# Designing a minibinder against shikimate kinase

The target is shikimate kinase from Bacillaceae.

Target sequence: MDSIYLVGFMGSGKSSVAEEVEKQLNLPLFDTDQIIEEKTNKKITEIFAEDGEAVFRDLETAVLKDLPSTDAIISTGGGIVERQENQKFLKEQLCVIFLDASWETITKRLSNDTNRPIWLNKDRDKQKLLESRKPIYKSVATLILKTDNKEPDELASEIITHIKG

Starting binder sequence: QPLTPHEQFRQILKAYADALKDKNSSKEEKEEKEDKLAAFLNKQGETGWEYFEQMEEFQEALKQ

Structure prediction before any mutation:
């Protein structure tokens, strides 16, 4: 079967949905960020701080293109769509699932009702980043799943029904 | 030896978290520590801050 690529913003539930799809299909799961860390023997934060974003994006593209195009589940980082080369690669794939979460859902998943400082949200404007990325996620996706008020097992079932059906 | 980026992050983060927990910290002290954390995160490129903010240490430091 064609590999299943999961894309979506941070806090969209990609990892949880990917794990549930892995469980139901019994296919290997690859996380592009984890593979970058294994390949470099560095945390991604070390790569950004020591080597810079451009180096991270080169590694991200290389890992994305090297992973199996069949019989795998591929969970990608939130910024996988930042580079046009990655967008082109994803548009060539037959199964790309965008986990489309509202800003409200993302903030609930990330904050867990903690006292996050307002400056962190305002200075980087995560909502603006989400809104700028959303049309790009939609452009590469073969399926768009609204995740609000849905559990990972429901979303995994929707993905599997789509693939098989 | 100069501090690694993670050691720098942990020091800056700890200073901010300690200021948040200290009843006697002034608003100005909290803002100073917050500014240093923001400056560090901004140095990590357009999107590097996403990864630093998702670190377990970051989330644990902001728990009350």
């Amino acid at each position: 079967m064609d590999s299943i690529y999961l894309v979506g913003f941070m806090g969209s539930g990609k990892s949880s949905v990917a794990e549930e799809v892995e469980k139901q299909l019994n296919l290997p799961l690859f996380d592009t960020d984890q593979i970058i860390e294994e390949k470099t023997n560095k945390k991604i934060t070390e790569i950004f701080a020591e080597d810079g974003e451009a180096v991270f994006r080169d590694l991200e593209t290389a890992v994305l293109k090297d992973l199996p195009s069949t019989d795998a589940i591929i969970s990608t980082g939130g910024g996988i769509v930042e580079r046009q080369e990655n967008q082109k690669f994803l548009k060539e794939q037959l199964c790309v699932i965008f986990l489309d979460a509202s800003w409200e859902t993302i903030t609930k998943r990330l904050s867990n009702d903690t006292n996050r400082p307002i400056w962190l949200n305002k200075d980087r404007d995560k909502q603006k980043l989400l809104e700028s990325r959303k049309p790009i996620y939609k452009s590469v996706a073969t399926l768009i799943l609204k995740t609000d008020n849905k559990e990972p097992d429901e979303l995994a079932s929707e993905i599997i029904t789509h693939i098989k059906g | 030896q100069p501090l690694t980026p993670h050691e720098q992050f942990r020091q800056i983060l700890k200073a901010y978290a300690d200021a948040l927990k200290d009843k006697n910290s002034s608003k100005e002290e909290k803002e100073e520590k917050e500014d240093k954390l923001a400056a560090f995160l901004n140095k990590q490129g357009e999107t590097g801050w996403e990864y630093f903010e998702q670190m377990e240490e970051f989330q644990e430091a902001l728990k009350q």

Every structure and binding outcome described here is a computational prediction, not a measurement.

## Contacts with the target's W119, L120 and M10

In trial 1, what do A38F and Q59M do to the starting design? The binder's A38, on its second helix, rests against the target's W119, while Q59, on its fourth, only grazes L110.

Prediction: The modelled interaction gets much weaker, with no reliable binding arrangement. Phenylalanine may be too bulky for the space alanine occupies, though the two mutations cannot be judged separately. The starting design stays.

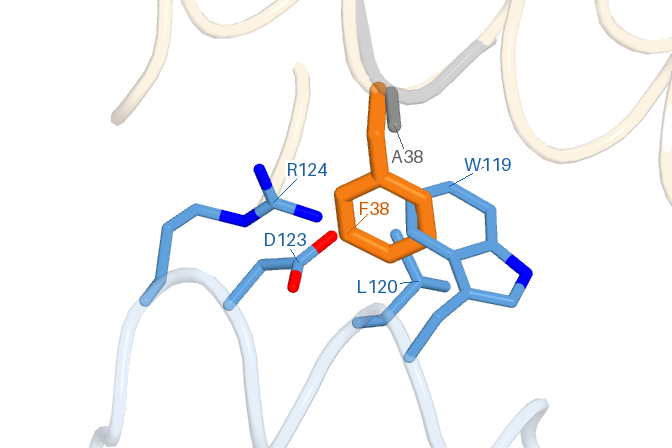
A38F overlaid on the earlier pose near W119 and L120, with the old side chain gray, the new one orange and target residues blue. Dashes in these pictures mark polar contacts in a single prediction; the text counts only contacts that most of the models share.

How do E50N and F58Q fare in trial 2? On the binder's third helix, E50 lies against the target's M10 and forms a salt bridge with R133. On the fourth, F58 contacts the target's L120.

Prediction: Predicted affinity falls sharply, and the binder's placement becomes uncertain. Asparagine cannot form a salt bridge, and glutamine replaces a hydrophobic ring with a polar group. Either loss could matter, and neither mutation is kept.

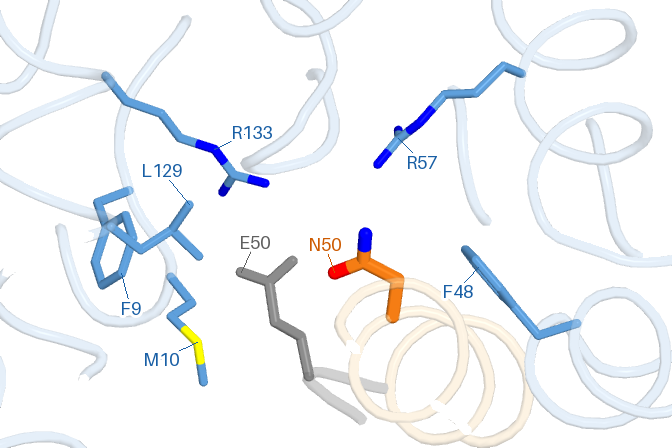
E50N superimposed on the earlier pose, with the target's M10 and R133.

## The third helix and the target's F48

Trial 3 asks what happens with T47S and G48A, at the start of the binder's third helix. T47 hydrogen-bonds to the target's E53 and R57, and G48 just brushes the target's F48.

Prediction: The modelled interaction gets stronger, and both mutations are carried forward. S47 keeps the hydroxyl and its hydrogen bonds, while A48 now packs against F48. The binder's W49 and Q64 also reach the target's F9 and P117, respectively, though H6 loses touch with K43. Alanine plausibly fills a small gap and steadies the helix, but serine may contribute too.

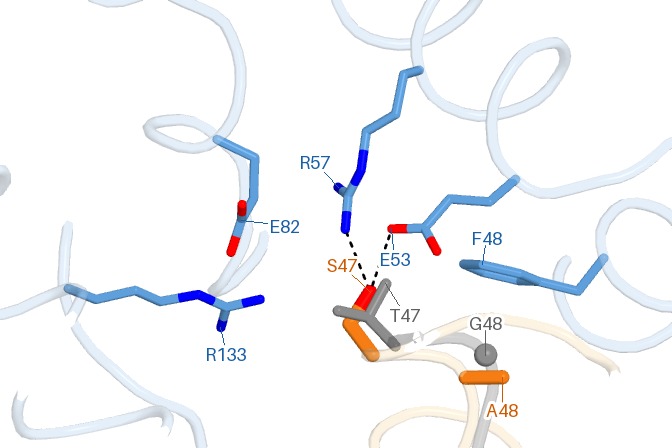
T47S and G48A beside the target's F48, E53 and R57.

What follows from Y51H and Q64W in trial 4? The binder's Y51 hydrogen-bonds to the target's D33 and nestles against I44, F48 and F56. Q64, at the binder's tail, touches the target's P117.

Prediction: This variant is predicted to bind far worse than the best design so far, with no dependable pose. Histidine is smaller and more polar than tyrosine, so it may neither fill the hydrophobic site nor reach D33. The added tryptophan could also interfere.

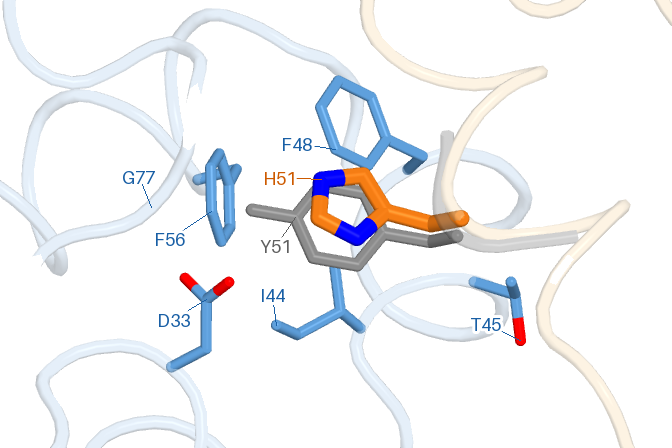
Y51H among the target's D33, I44, F48 and F56.

Trial 5 pairs A48R with E60K: what is the effect? The binder's A48 sits against the target's F48, whereas E60, on the fourth helix, makes no consistent contact.

Prediction: Predicted affinity drops steeply and no clear complex emerges, so the pair is discarded. A long, charged arginine may not fit where a methyl group meets an aromatic ring. Both mutations also make the binder more positive, another possible cause.

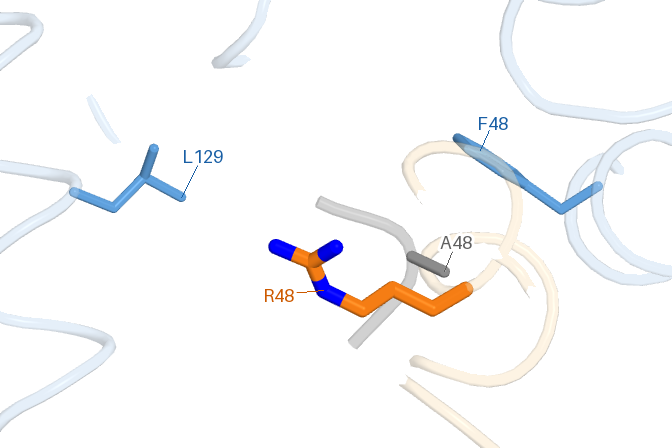
A48R placed on the earlier pose, near the target's F48 and L129.

## Side chains facing the target's K126, T45 and R133

Where do E53Q and Q59N lead in trial 6? The binder's E53, on the third helix, forms a salt bridge with the target's K126. The backbone of Q59 hydrogen-bonds to the target's R116.

Prediction: The modelled interaction becomes far weaker, without a trustworthy pose, and neither mutation stays. Glutamine keeps glutamate's shape but lacks its charge. Since asparagine could still make a backbone bond, the missing salt bridge is the likelier explanation.

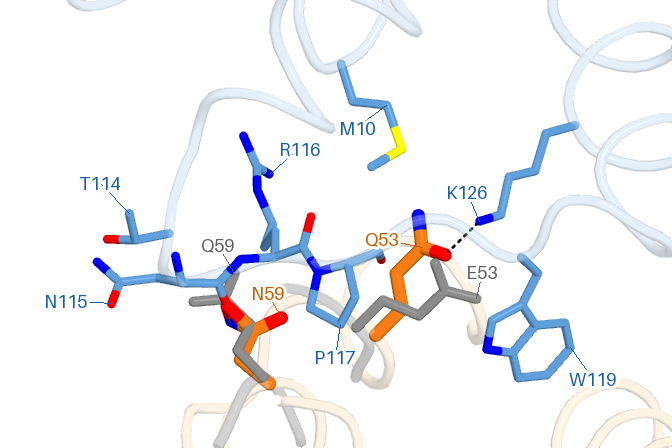
E53Q and Q59N with the target's K126 and R116.

For trial 7, what about L41S with E53R? The binder's L41, on the second helix, currently has no lasting target contact, and its E53 still pairs with the target's K126.

Prediction: The design is predicted to bind much worse, finding no settled position, and is dropped. Arginine would put a positive charge beside lysine. Together with trial 6, this suggests a preference for an acid at position 53, although losing leucine could also loosen the binder's fold.

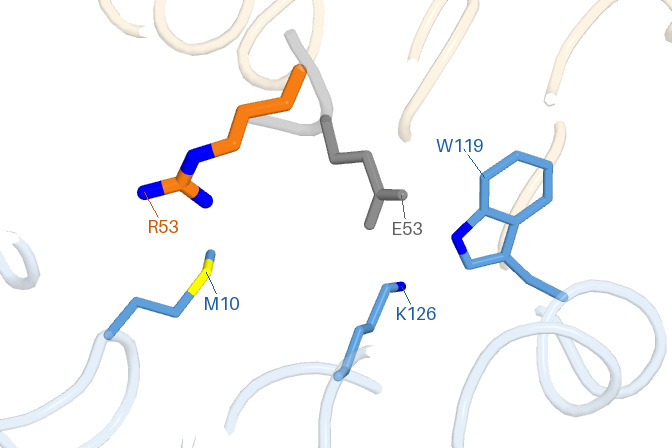
E53R overlaid on the earlier pose, near the target's K126 and W119.

What does trial 8 yield with F52Y and A61L? The binder's F52, on the third helix, leans on the target's T45. A61, on the fourth, has no regular partner on the target.

Prediction: Predicted affinity falls a long way, leaving the pose in doubt and the best design so far unchanged. Both side chains grow, by a hydroxyl and a branched hydrocarbon group respectively. Crowding is possible, but the contacts do not reveal the cause.

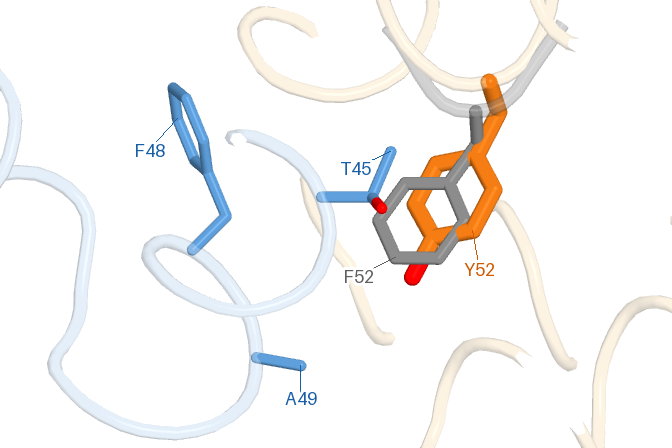
F52Y next to the target's T45, F48 and A49.

How does the binder respond to E50R and L62H in trial 9? Its E50 contacts the target's M10 and pairs with R133, while L62, on the fourth helix, only skims R116.

Prediction: The modelled interaction weakens greatly, with no convincing placement, so both mutations are left behind. Arginine would turn attraction to R133 into repulsion. That fits trial 2, which also removes this acid, though histidine's share is unknown.

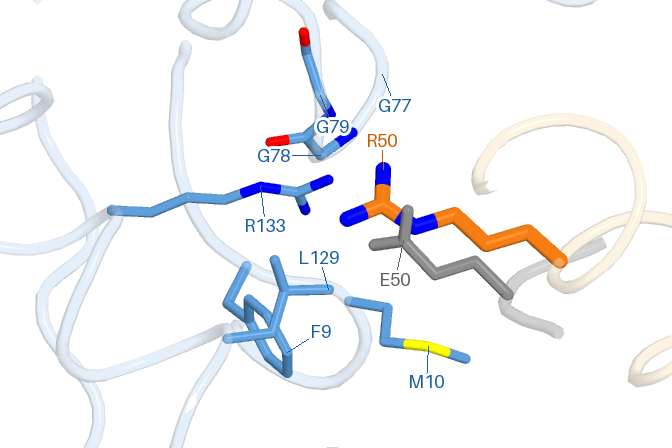
E50R superimposed on the earlier pose, with the target's M10 and R133.

## The fourth helix, the tail and the adjoining third helix

In trial 10, what comes of F58Y and Q64L? The binder's F58 now has no stable target contact, and Q64 rests on the target's P117.

Prediction: This pair is predicted to bind worse and is not adopted. Y58 merely grazes the target's W119, and L64 trades P117 for a faint touch on N115. The binder's S47 also switches a hydrogen bond from the target's E53 to R133. The lost tail contact may matter, but the cause is unclear.

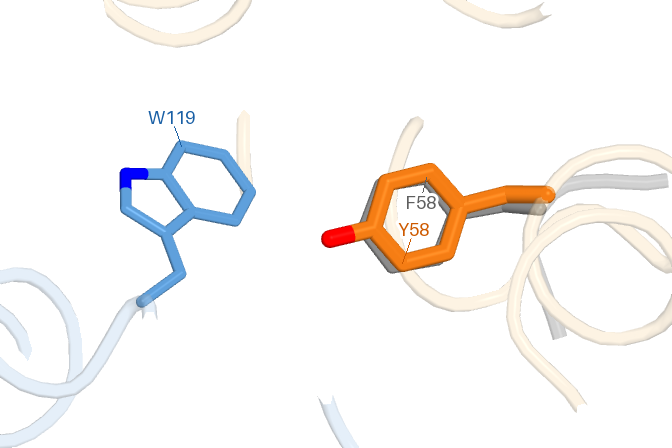
F58Y near the target's W119.

What happens when trial 11 combines E50Y and F52Y? The binder's E50 meets the target's M10 and R133, and F52 meets T45.

Prediction: Predicted affinity falls, and the best design so far stands. Y50 packs against the target's M10 and L110 but makes no salt bridge, while Y52 keeps T45. The binder's S47 loses its bond to the target's E53, and W49 loses F9 and L129. The extra packing at position 50 seems not to replace the charge. Tyrosine at 52 does allow a pose here, so it may not explain trial 8 alone.

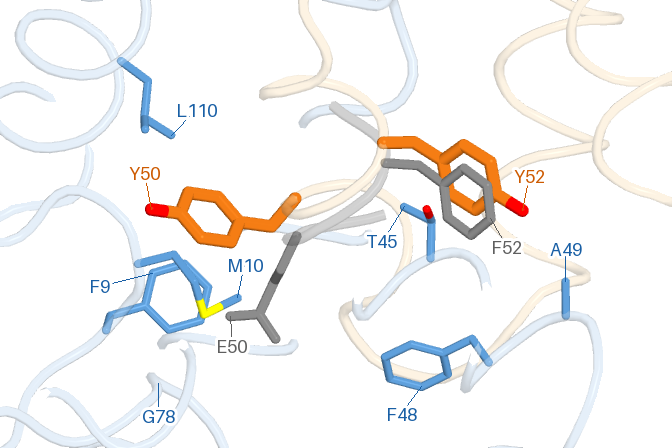
E50Y and F52Y with the target's M10, L110 and T45.

Trial 12 brings D35P and L62G: how do they do? The binder's D35, on the second helix, makes no persistent target contact, and L62 lightly touches the target's R116.

Prediction: Predicted affinity rises, and this becomes the best design so far. P35 stays clear of the target, and G62 only brushes D113, R116 and L120. The pose shifts, letting the binder's T4 hydrogen-bond to the target's E50 and H6 reach A49. Meanwhile the binder's P5, E46 and W49 lose contacts with the target's A49, E53 and F9, respectively. Proline and glycine both alter backbone preferences, so the benefit may come indirectly, through how the binder sits.

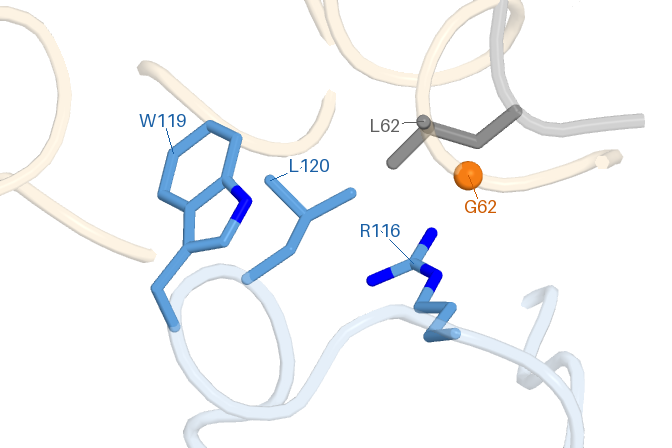
L62G near the target's R116, W119 and L120.

## The first helix and the approach to the third

What do S47H and F58M bring in trial 13? The binder's S47 now hydrogen-bonds to the target's R57 and R133, and F58 again lies against L120.

Prediction: The variant is predicted to bind far worse, with no reliable pose, and is set aside. Serine and threonine both offer a compact hydroxyl at position 47, which a histidine ring may be unable to mimic. Methionine's flexibility at 58 could add to the loss.

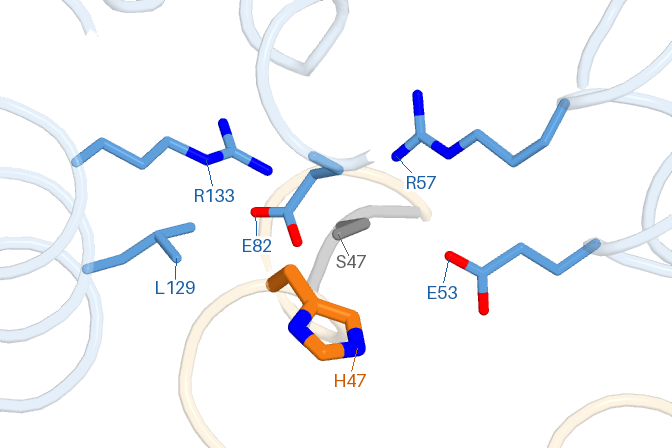
S47H near the target's E53, R57 and R133.

How about Y16V and A48N in trial 14? Y16, on the binder's first helix, hydrogen-bonds to the target's W119 and packs against it. The binder's A48 contacts the target's F48.

Prediction: The modelled interaction gets much weaker, no definite pose appears, and neither mutation is retained. Valine lacks tyrosine's reach and hydroxyl. Asparagine, like arginine in trial 5, brings a larger, polar group to a spot that seems to suit a small one.

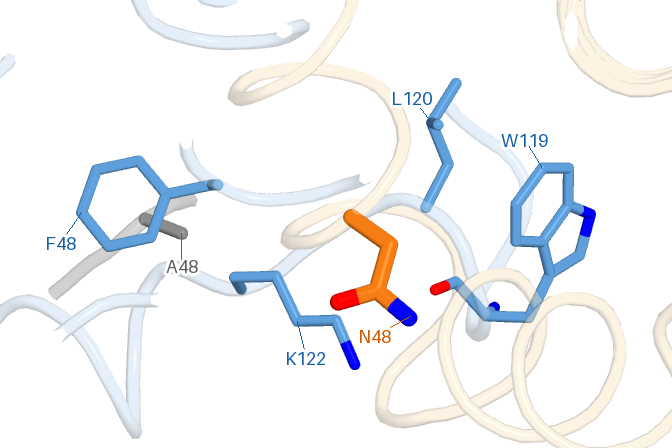
A48N placed on the earlier pose, with the target's F48 and W119.

In trial 15, what is the result of H6F and E46D? H6, on the binder's first helix, hydrogen-bonds to the target's T45 and lies along T45, E46, A49 and E50. The binder's own E46, in the loop before the third helix, grazes the target's D125 and L129.

Prediction: The design is predicted to bind better, and both mutations are kept. F6 covers the same residues without the hydrogen bond, while D46 sits near the like-charged D125. As the pose shifts, the binder's L20, L37 and F58 meet the target's R116, I118 and W119, respectively. The binder's E34 and L37 leave W119, and Y16 loses its hydrogen bond there. Added hydrophobic packing may outweigh these costs, though neither mutation can be credited alone.

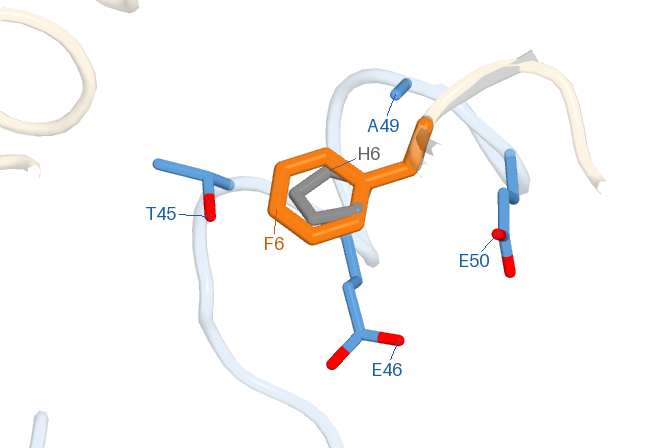
H6F against the target's T45, E46, A49 and E50.

What do Q44L and F52Y change in trial 16? The binder's Q44, ending the second helix, hydrogen-bonds to the backbone of the target's A49. F52 now touches the target's T45 and F48.

Prediction: Predicted affinity falls sharply, and the binder has no credible placement. Leucine's side chain cannot make the hydrogen bond. F52Y may also contribute, since every variant carrying it is predicted to bind worse, although it is never tried alone.

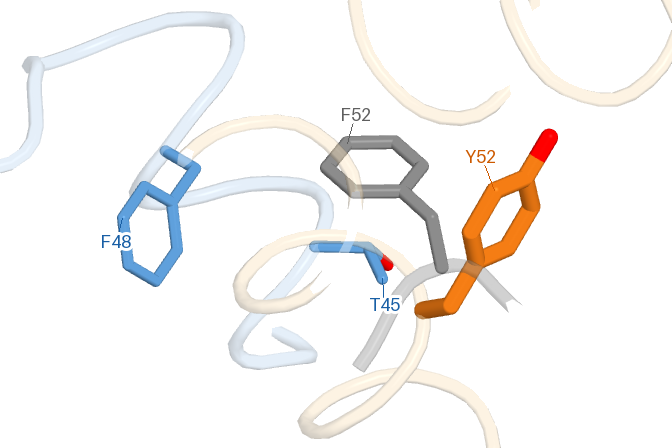
F52Y overlaid on the earlier pose, beside the target's T45 and F48.

## The interface as a whole

The overall best design comes from trial 15 and carries H6F, D35P, E46D, T47S, G48A and L62G. It is predicted to bind far better than the starting design, with a confidently modelled interface.

Final binder sequence: QPLTPFEQFRQILKAYADALKDKNSSKEEKEEKEPKLAAFLNKQGDSAWEYFEQMEEFQEAGKQ

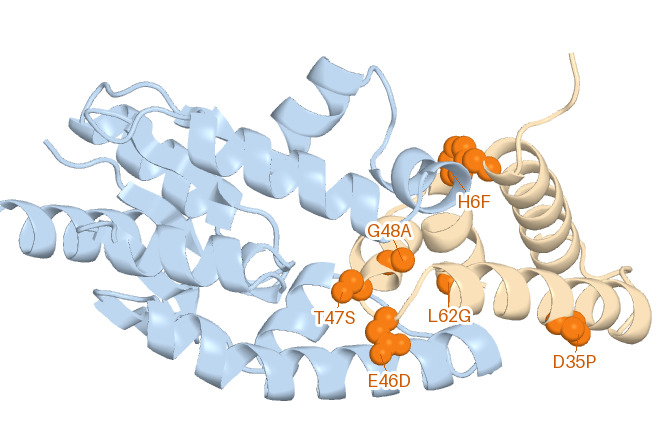
The final complex, with the target pale blue, the binder pale orange and side chains that differ from the start as orange spheres.

Because the mutations come in pairs, preferences at single positions remain inferences. The predictions favor an interface centred on the binder's third helix. It has a small hydroxyl at 47 for the target's R57 and R133, alanine at 48 against F48, and glutamates at 50 and 53 for R133 and K126. Tyrosine at 51 bonds to the target's D33 amid I44, F48 and F56, and phenylalanine at 52 covers T45 and F48.

Around this centre, the favored design places phenylalanine at 6 along the target's T45 to E50 stretch, glutamine at 44 by the A49 backbone, and aromatic rings at 16 and 58 against W119. The predictions argue against removing or reversing the charges at 50 and 53, putting larger polar groups at 47 or 48, shrinking Y51, or adding a hydroxyl at 52.